# Nanobody design against the pyrophosphokinase HPPK

The target was 2-amino-4-hydroxy-6-hydroxymethyldihydropteridine pyrophosphokinase (HPPK), a folate biosynthesis enzyme from Pseudomonadota.

Target sequence: MPQILLSLGSNIEPERNLRLAVRALREQFGQLSLSPVYRTPAVGFDGPSFLNLVAACQSGQSAAAIGKRLKALEDELGRSRGGAKFSSRSIDIDLLTYGDLCAGQGGPNIPRDEILRYAFVLKPLADLVGGQRHPCLKKTYAELWQAFGVTQEPSPVSFDWTGL

Starting nanobody: QVQLQESGGGLVQPGGSLRLSCAASGDISSFRLMGWYRQSPGKQRELVATIFIRGGAFHVYSVKGRFTISRENAKNAWYLQMNSLKPEDTGVYYCHALSGSRRDSWGQGTQVTVSS

Predicted starting complex, target first:
């Protein structure tokens, strides 16, 4: 079964909503491996800081079916259905990769370009699966993180996963 | 807010070459990354190549060896040299930049058409 990589983020009650999201994802997909949780400021709009992490699991569903399930889960957990980029959200759950699929023009937007754009995606991804290769670039996520070149890294935070 | 403008697109035959240029209205030394994306008819925009702030140029595997991204800080510009063009490379090419404030800047796009 393909490995899938997911990005999770929240800036509305993020400890509660990320815990709910991880519980629901485990119910849907089984075992999850989780990166450290990172705090990032809400830049480009007024709002609370985000907590972000990356998760890994296995799934035999298609990338399209997974995307549809993740959208349904976002709606169930938080009713946020759009708005300006980086606006407040109770939960954001995105499919980042689907096995070795480099779909590009012909399929879902997989791998997500946010992997290369945002430290709050790439850093937790490199922590979790740094030795794995980006499907289109064929570089490891650790190599991509080294090349990323931030002036300030995202701040890791302790996060309470007890009772999950 | 930085404005970006592409140039260098056009119609070429398979195997031909084009050089795309992106001119920025301001100093690009503050950009975290600069890149090129393309969008073919009926498809989503996809990454083609990127340069990070600390060096490192990366190209998607489908264009590696044929396309080369480069930059010229003194001219506030970056480029995509496209060689051995194929019909599959047809699309609108957008330059992109990310500043340190998470703000994306996009060009308006330039059409590249590869057809016999």
């Amino acid at each position: 079964m393909p490995q899938i990589l997911l990005s999770l983020g929240s800036n509305i009650e993020p400890e509660r909503n990320l815990r709910l999201a991880v519980r629901a994802l485990r119910e849907q997909f089984g075992q999850l491996s989780l990166s450290p949780v990172y705090r990032t400021p809400a830049v480009g709009f007024d709002g609370p800081s985000f907590l972000n992490l990356v998760a890994a699991c296995q799934s035999g569903q298609s990338a399209a079916a997974i995307g549809k399930r993740l959208k349904a889960l976002e709606d169930e957990l938080g009713r946020s259905r759009g708005g300006a980029k980086f606006s407040s959200r109770s939960i954001d759950i995105d499919l980042l990769t689907y096995g070795d699929l480099c779909a590009g023009q012909g399929g879902p937007n997989i791998p997500r370009d946010e992997i290369l754009r945002y430290a709050f995606v790439l850093k937790p991804l490199a922590d979790l699966v740094g030795g794995q290769r980006h499907p289109c670039l064929k570089k490891t996520y650790a190599e991509l993180w080294q090349a990323f070149g931030v002036t300030q890294e995202p701040s890791p935070v302790s996060f309470d996963w007890t009772g999950l | 807010q930085v404005q970006l403008q592409e140039s260098g697109g056009g119609l070429v035959q398979p195997g031909g070459s084009l050089r795309l240029s992106c001119a920025a209205s301001g100093d690009i030394s503050s950009f975290r990354l600069m890149g090129w994306y393309r969008q073919s008819p009926g498809k989503q925009r996809e990454l083609v190549a990127t340069i990070f702030i600390r060096g490192g140029a990366f190209h998607v595997y489908s264009v590696k060896g044929r396309f080369t991204i480069s930059r010229e800080n003194a001219k506030n510009a970056w480029y995509l040299q496209m060689n051995s063009l194929k019909p599959e490379d047809t699309g609108v090419y957008y330059c992109h930049a990310l500043s340190g404030s998470r703000r994306d800047s996009w060009g308006q796009g330039t059409q590249v058409t590869v057809s016999s």

The site on the target spanned helical residues, including Asp113, Leu116, Arg117, Phe120, Leu144, Ala147 and Phe148, and loop residues, including Val43, Tyr118 and Cys136 to Lys139.

All structures were computed, and every change in binding reflects how a model judged the predicted interface, not a measurement. Each round mutated the working design, the best nanobody up to that point. Numbering is sequential along each chain rather than by an antibody scheme.

## Round 1

Phe58→Asn in CDR2 and Arg102→Leu in CDR3 were made on the starting nanobody, which had no reliable pose and so no assignable contacts. The variant underperformed in silico. Trading away an aromatic ring and a positive charge left the pose unresolved.

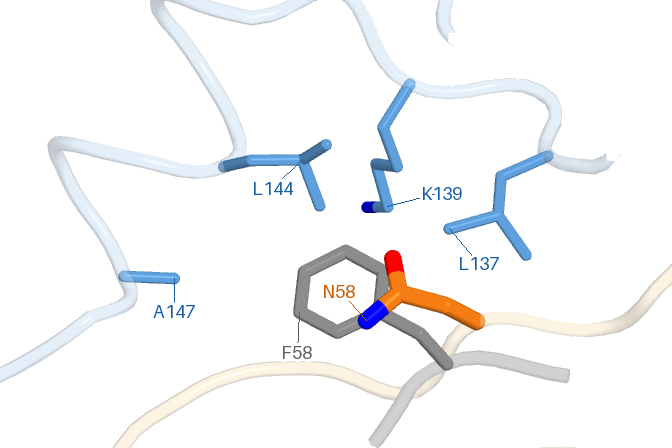
Phe58→Asn near target Leu137, Lys139, Leu144 and Ala147, with the old side chain gray, the new one orange and target residues blue. Each close-up shows one of several predicted models, with close polar atoms joined by dashes; the text counts only contacts that most of the models share.

## Round 2

Ser101→Leu and Arg102→Trp made CDR3 more hydrophobic at two positions without defined contacts. This pair underperformed the start in silico. No dependable pose emerged to explain why.

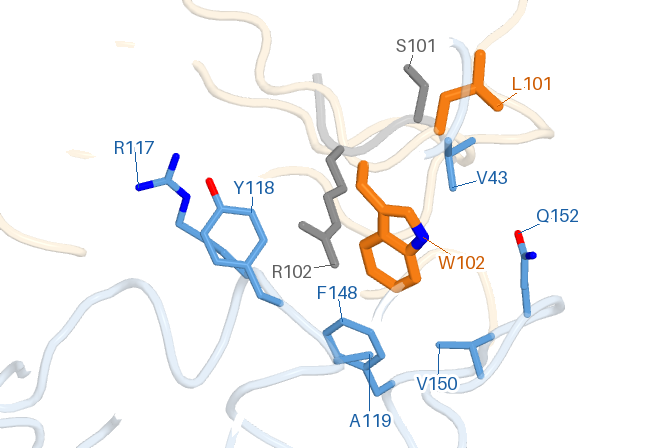
Ser101→Leu and Arg102→Trp near target Val43, Arg117 and Tyr118.

## Round 3

Phe58→Trp enlarged the CDR2 ring, and Arg102→Leu removed the CDR3 charge; neither old residue had a known partner. In silico, the result underperformed. Its placement on the target remained uncertain.

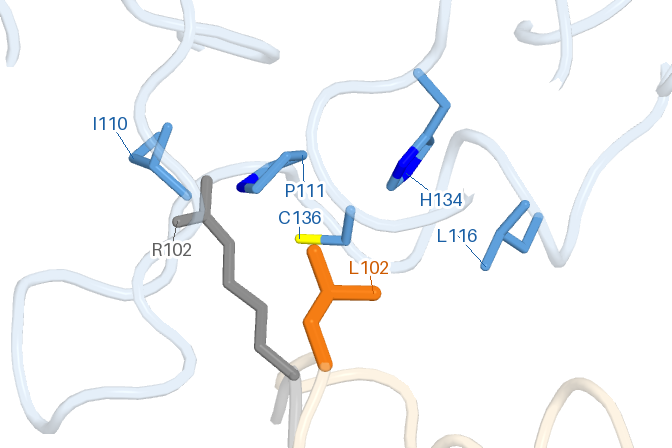
Arg102→Leu near target Ile110, Pro111 and Leu116, with the old binder overlaid on the new pose.

## Round 4

Phe52→Ile and Phe58→Leu made two CDR2 aromatics aliphatic, again with no contacts to go on. The variant underperformed in silico and could not be placed reliably. The starting nanobody remained the working design.

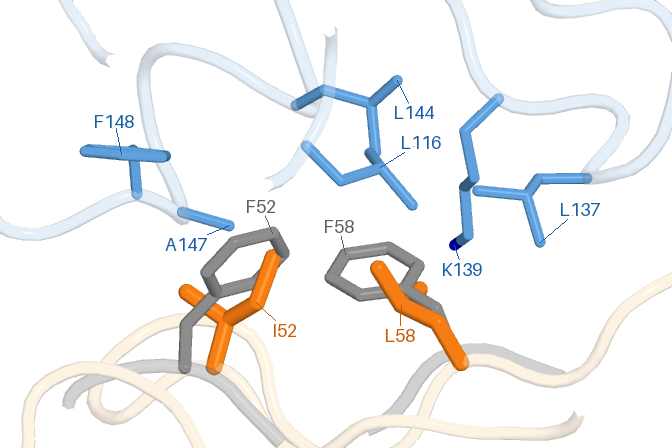
Phe52→Ile and Phe58→Leu near target Leu116, Leu137, Leu144 and Phe148.

## Round 5

Arg32→His in CDR1 and Arg54→Ser in CDR2 replaced two long, positive side chains that had no established partners. The variant outperformed the start in silico by a wide margin and became the working design.

A credible pose appeared, with His32 resting against target Phe148 and Ser54 hydrogen-bonded to the backbone of target Ala147. Compact, largely uncharged side chains probably suited this nonpolar helix surface better than arginines, though the two effects could not be separated.

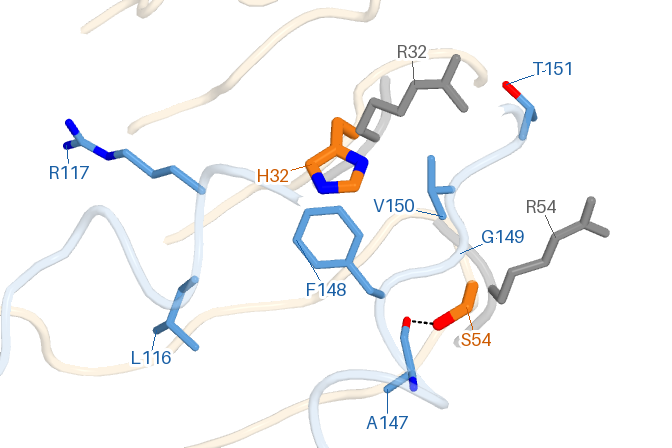
Arg32→His and Arg54→Ser near target Arg117, Ala147 and Phe148.

## Round 6

His32→Ile changed the CDR1 residue lying against target Phe148, and Leu98→Phe changed a CDR3 residue lying against target Arg117. The pair underperformed badly in silico and was dropped. The pose became unreliable, perhaps because branched isoleucine could not mimic histidine's flat ring, although either mutation could have been responsible.

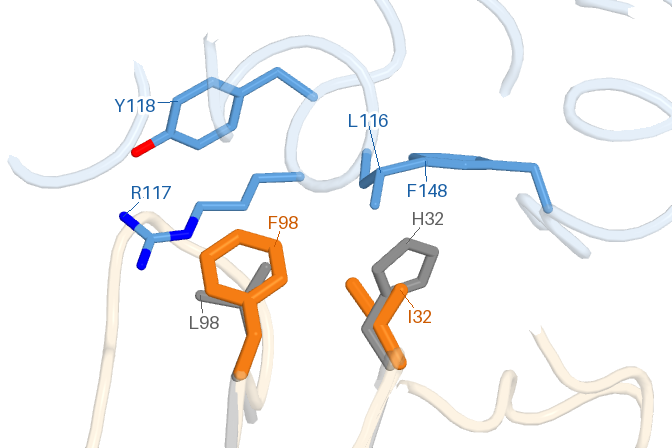
His32→Ile and Leu98→Phe, overlaid on the earlier pose near target Arg117, Tyr118 and Phe148.

## Round 7

Leu98→Phe was next paired with Arg102→Phe. Leu98 had leaned on target Arg117, while Arg102 only grazed target Val43, Arg117 and Tyr118. This combination outperformed the working design in silico and replaced it.

Phe98 reached both Arg117 and Tyr118, and Phe102 settled against Tyr118 and Phe120. Binder Phe52 gained contact with target Leu116 and binder His96 a hydrogen bond to Arg117, while framework Lys43 and Glu46 lost touch with target Gln105. The rings plausibly complemented the aromatic patch, and removing a positive charge beside Arg117 may have helped. Phe98's presence here also pointed to Ile32 as the likelier problem in round 6.

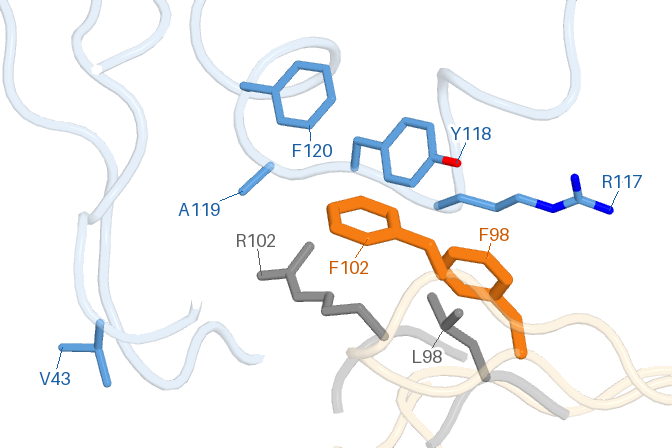
Leu98→Phe and Arg102→Phe near target Arg117, Tyr118 and Phe120.

## Round 8

Phe52→Trp and Phe102→Trp enlarged two rings, the first touching target Leu116, Ala147 and Phe148, the second Tyr118 and Phe120. Severe underperformance followed in silico. The model no longer settled on a pose, suggesting that at least one indole was too bulky.

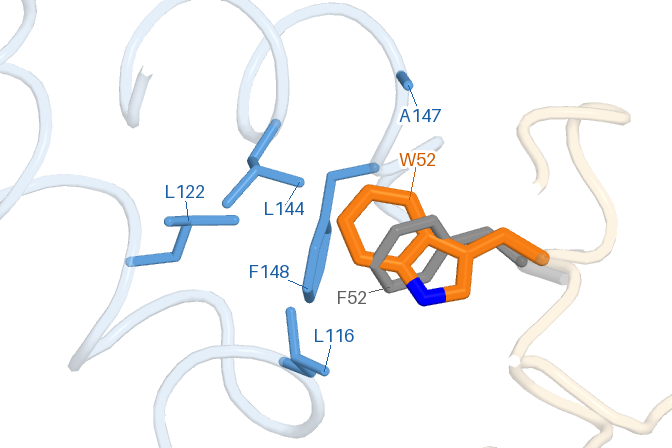
Phe52→Trp near target Leu116, Leu144, Ala147 and Phe148.

## Round 9

Ile53→Val shortened a CDR2 residue touching target Gly149, and Phe98→Leu removed the ring against target Arg117 and Tyr118. The variant underperformed in silico.

Val53 only brushed Phe148 and Gly149. Leu98 kept Arg117 but lost Tyr118, and binder His96 lost its hydrogen bond to Arg117. The ring at 98 may have supported that neighboring bond.

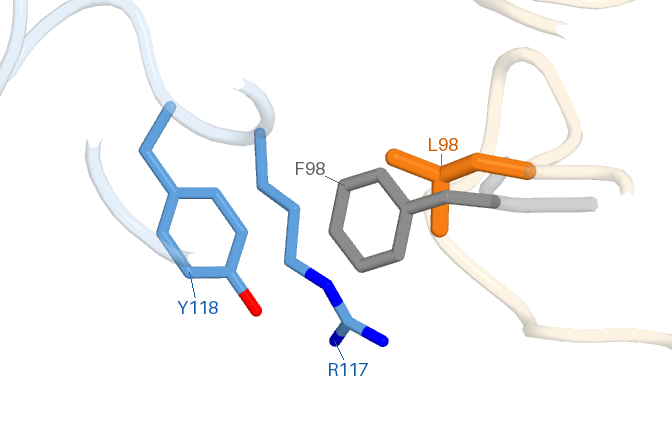
Phe98→Leu beside target Arg117 and Tyr118.

## Round 10

Phe58→Pro and Phe98→Gly removed two rings. Phe58 had nestled among target Leu137, Lys139, Leu144 and Ala147, and Phe98 had covered Arg117 and Tyr118. Against the working design, the pair underperformed in silico.

Neither new residue held a lasting contact, and the nanobody shifted. Binder Ser54 and Tyr61 lost their hydrogen bonds to the backbones of target Ala147 and Cys136. New contacts, including a hydrogen bond from binder Tyr37 to target Asp113, apparently did not compensate.

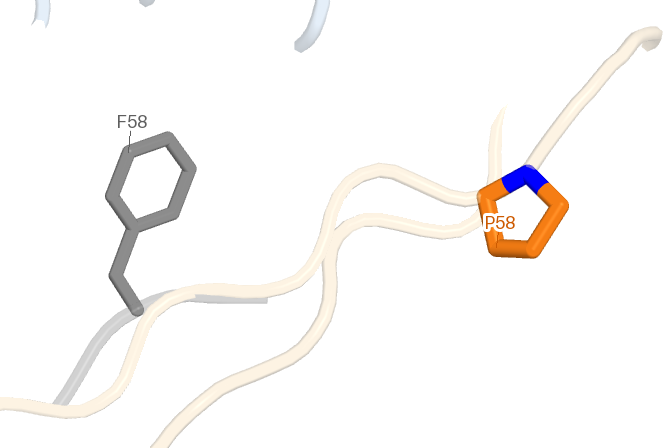
Phe58→Pro, with the old binder overlaid on the new pose and no target residue near enough to draw.

## Round 11

Phe52→Trp was combined with Gly56→Arg in CDR2. Phe52 had sat against target Leu116, Ala147 and Phe148, and Gly56 had skimmed Ala147. In silico the variant underperformed heavily, with no trustworthy pose. Trp52 was shared with round 8, suggesting a tight space, though arginine could also have crowded the target helix.

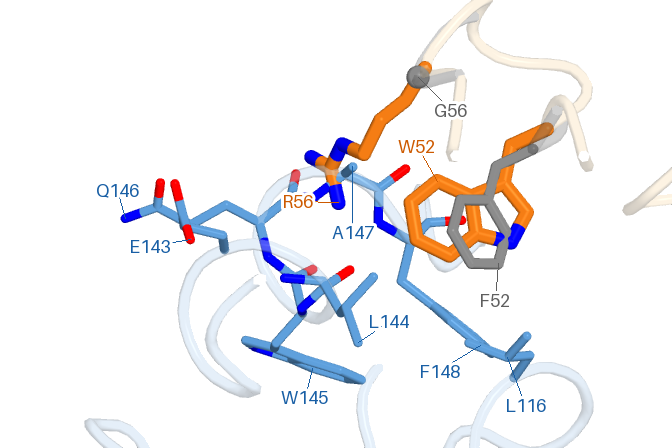
Phe52→Trp and Gly56→Arg, overlaid on the earlier pose near target Leu116, Ala147 and Phe148.

## Round 12

Phe58→Arg put a charge where the ring had met target Leu137, Lys139, Leu144 and Ala147. Phe102→Asn put a small amide where the ring had met Tyr118 and Phe120. Together they underperformed by a large margin in silico. The pose was lost, probably because both nonpolar patches gave up their partners, and Arg58 may have repelled Lys139.

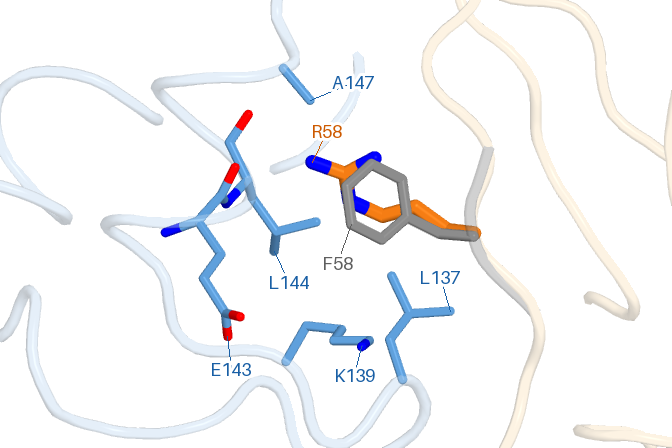
Phe58→Arg, overlaid on the earlier pose near target Leu137, Lys139 and Leu144.

## Round 13

Ile53→Pro altered the residue against target Gly149, and Phe98→Met the one against target Arg117 and Tyr118. The variant greatly underperformed in silico.

Met98 kept both partners, while Pro53 just grazed target Phe148. Binder His32 gained a hydrogen bond to the Arg117 backbone, but His96 lost its bond to that residue and Phe52 lost target Leu116. Proline may have distorted CDR2, and flexible methionine may have been a poor stand-in for a ring.

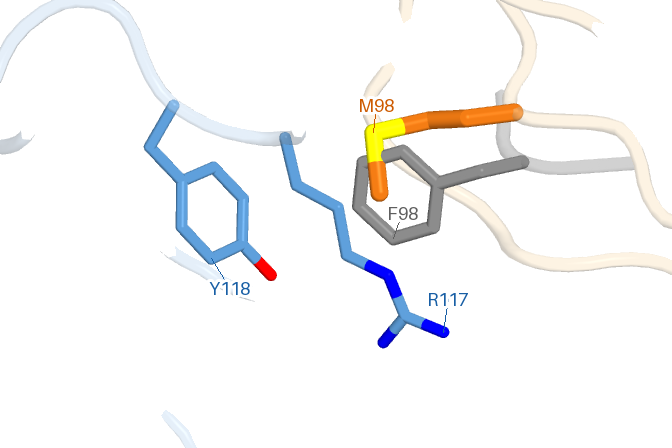
Phe98→Met beside target Arg117 and Tyr118.

## Round 14

Ile53→Asn made the residue touching target Gly149 polar, and Gly100→His added a side chain at a CDR3 position with no persistent contact. The variant outperformed in silico and became the working design.

Neither new residue touched the target consistently, so contacts did not explain the gain. An effect on loop shape was possible.

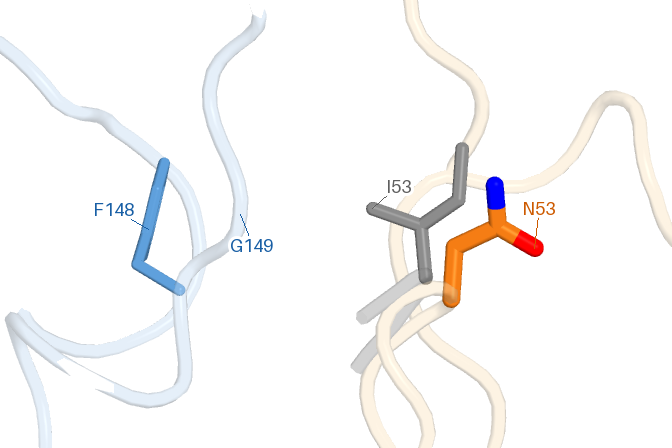
Ile53→Asn near target Phe148 and Gly149.

## Round 15

Phe102→Trp enlarged the ring that by now touched target Val43, Tyr118 and Phe120. Asp104→Phe replaced a CDR3 residue salt-bridged to target Arg117. This pair underperformed in silico.

Trp102 kept all three partners, and Phe104 lay against Arg117 without the charge pairing. The missing salt bridge was the likelier cost. Since the pose survived Trp102, suspicion for round 8 fell further on Trp52.

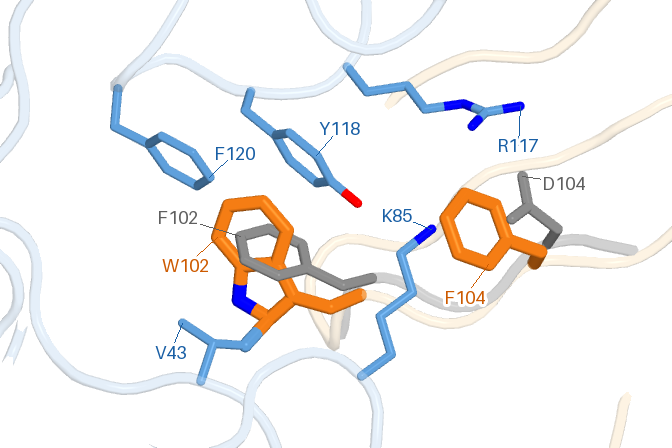
Phe102→Trp and Asp104→Phe near target Val43, Arg117, Tyr118 and Phe120.

## Round 16

Leu33→Tyr enlarged a CDR1 residue touching target Leu116 and Arg117, while Phe98→Gln made the partner of Arg117 and Tyr118 polar. The variant underperformed sharply in silico and had no dependable pose. Crowding at 33, loss of the ring at 98, or both could have been the cause.

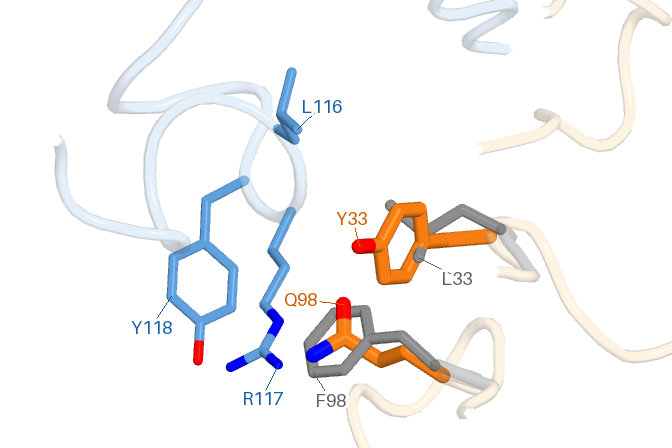
Leu33→Tyr and Phe98→Gln, overlaid on the earlier pose near target Leu116, Arg117 and Tyr118.

## Round 17

Phe52→Ile removed the ring against target Leu116, Ala147 and Phe148, and His96→Gln replaced a CDR3 hydrogen-bond partner of target Arg117. In silico, the pair underperformed drastically. No reliable pose remained; isoleucine may have underfilled the hydrophobic patch, and glutamine may have missed histidine's bonding geometry.

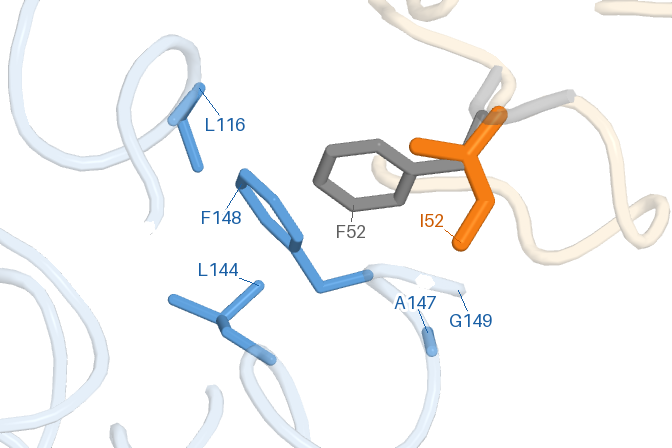
Phe52→Ile, overlaid on the earlier pose near target Leu116, Ala147 and Phe148.

## The final design and the target's preferences

The best design came from round 14 and carried Arg32→His, Ile53→Asn, Arg54→Ser, Leu98→Phe, Gly100→His and Arg102→Phe. It far outperformed the start in silico, with a confidently predicted interface.

Final nanobody: QVQLQESGGGLVQPGGSLRLSCAASGDISSFHLMGWYRQSPGKQRELVATIFNSGGAFHVYSVKGRFTISRENAKNAWYLQMNSLKPEDTGVYYCHAFSHSFRDSWGQGTQVTVSS

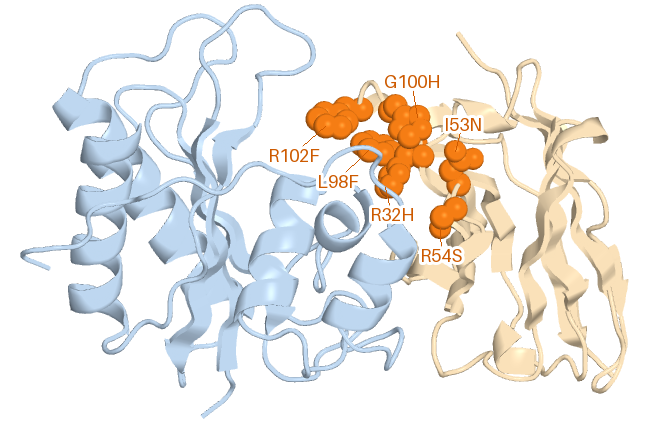
The final complex, with the target pale blue, the binder pale orange and side chains differing from the start as orange spheres.

The predictions favored four binder phenylalanines: Phe52 against target Leu116, Ala147 and Phe148; Phe58 among Leu137, Lys139, Leu144 and Ala147; Phe98 over Arg117 and Tyr118; and Phe102 against Val43, Tyr118 and Phe120. Beside them, they favored a compact ring at binder position 32, facing target Phe148, and a small hydrogen-bond donor at 54, facing the Ala147 backbone.

Target Arg117 was a hub, met by binder Leu33 and Phe98, a hydrogen bond from His96 and a salt bridge from Asp104. The binder framework added hydrogen bonds from Tyr37 to target Asp113 and from the Tyr61 backbone to target Cys136. Binder Lys64 remained near the like-charged target Lys139, an untested possible liability.

Because mutations came in pairs, single-position preferences are inferences. The predictions disfavored resizing Phe52, giving up the rings at 58 and 98, and disturbing the polar partners of Arg117. They also argued against arginine on the binding face, where this target offered mostly nonpolar surface and positive charges of its own.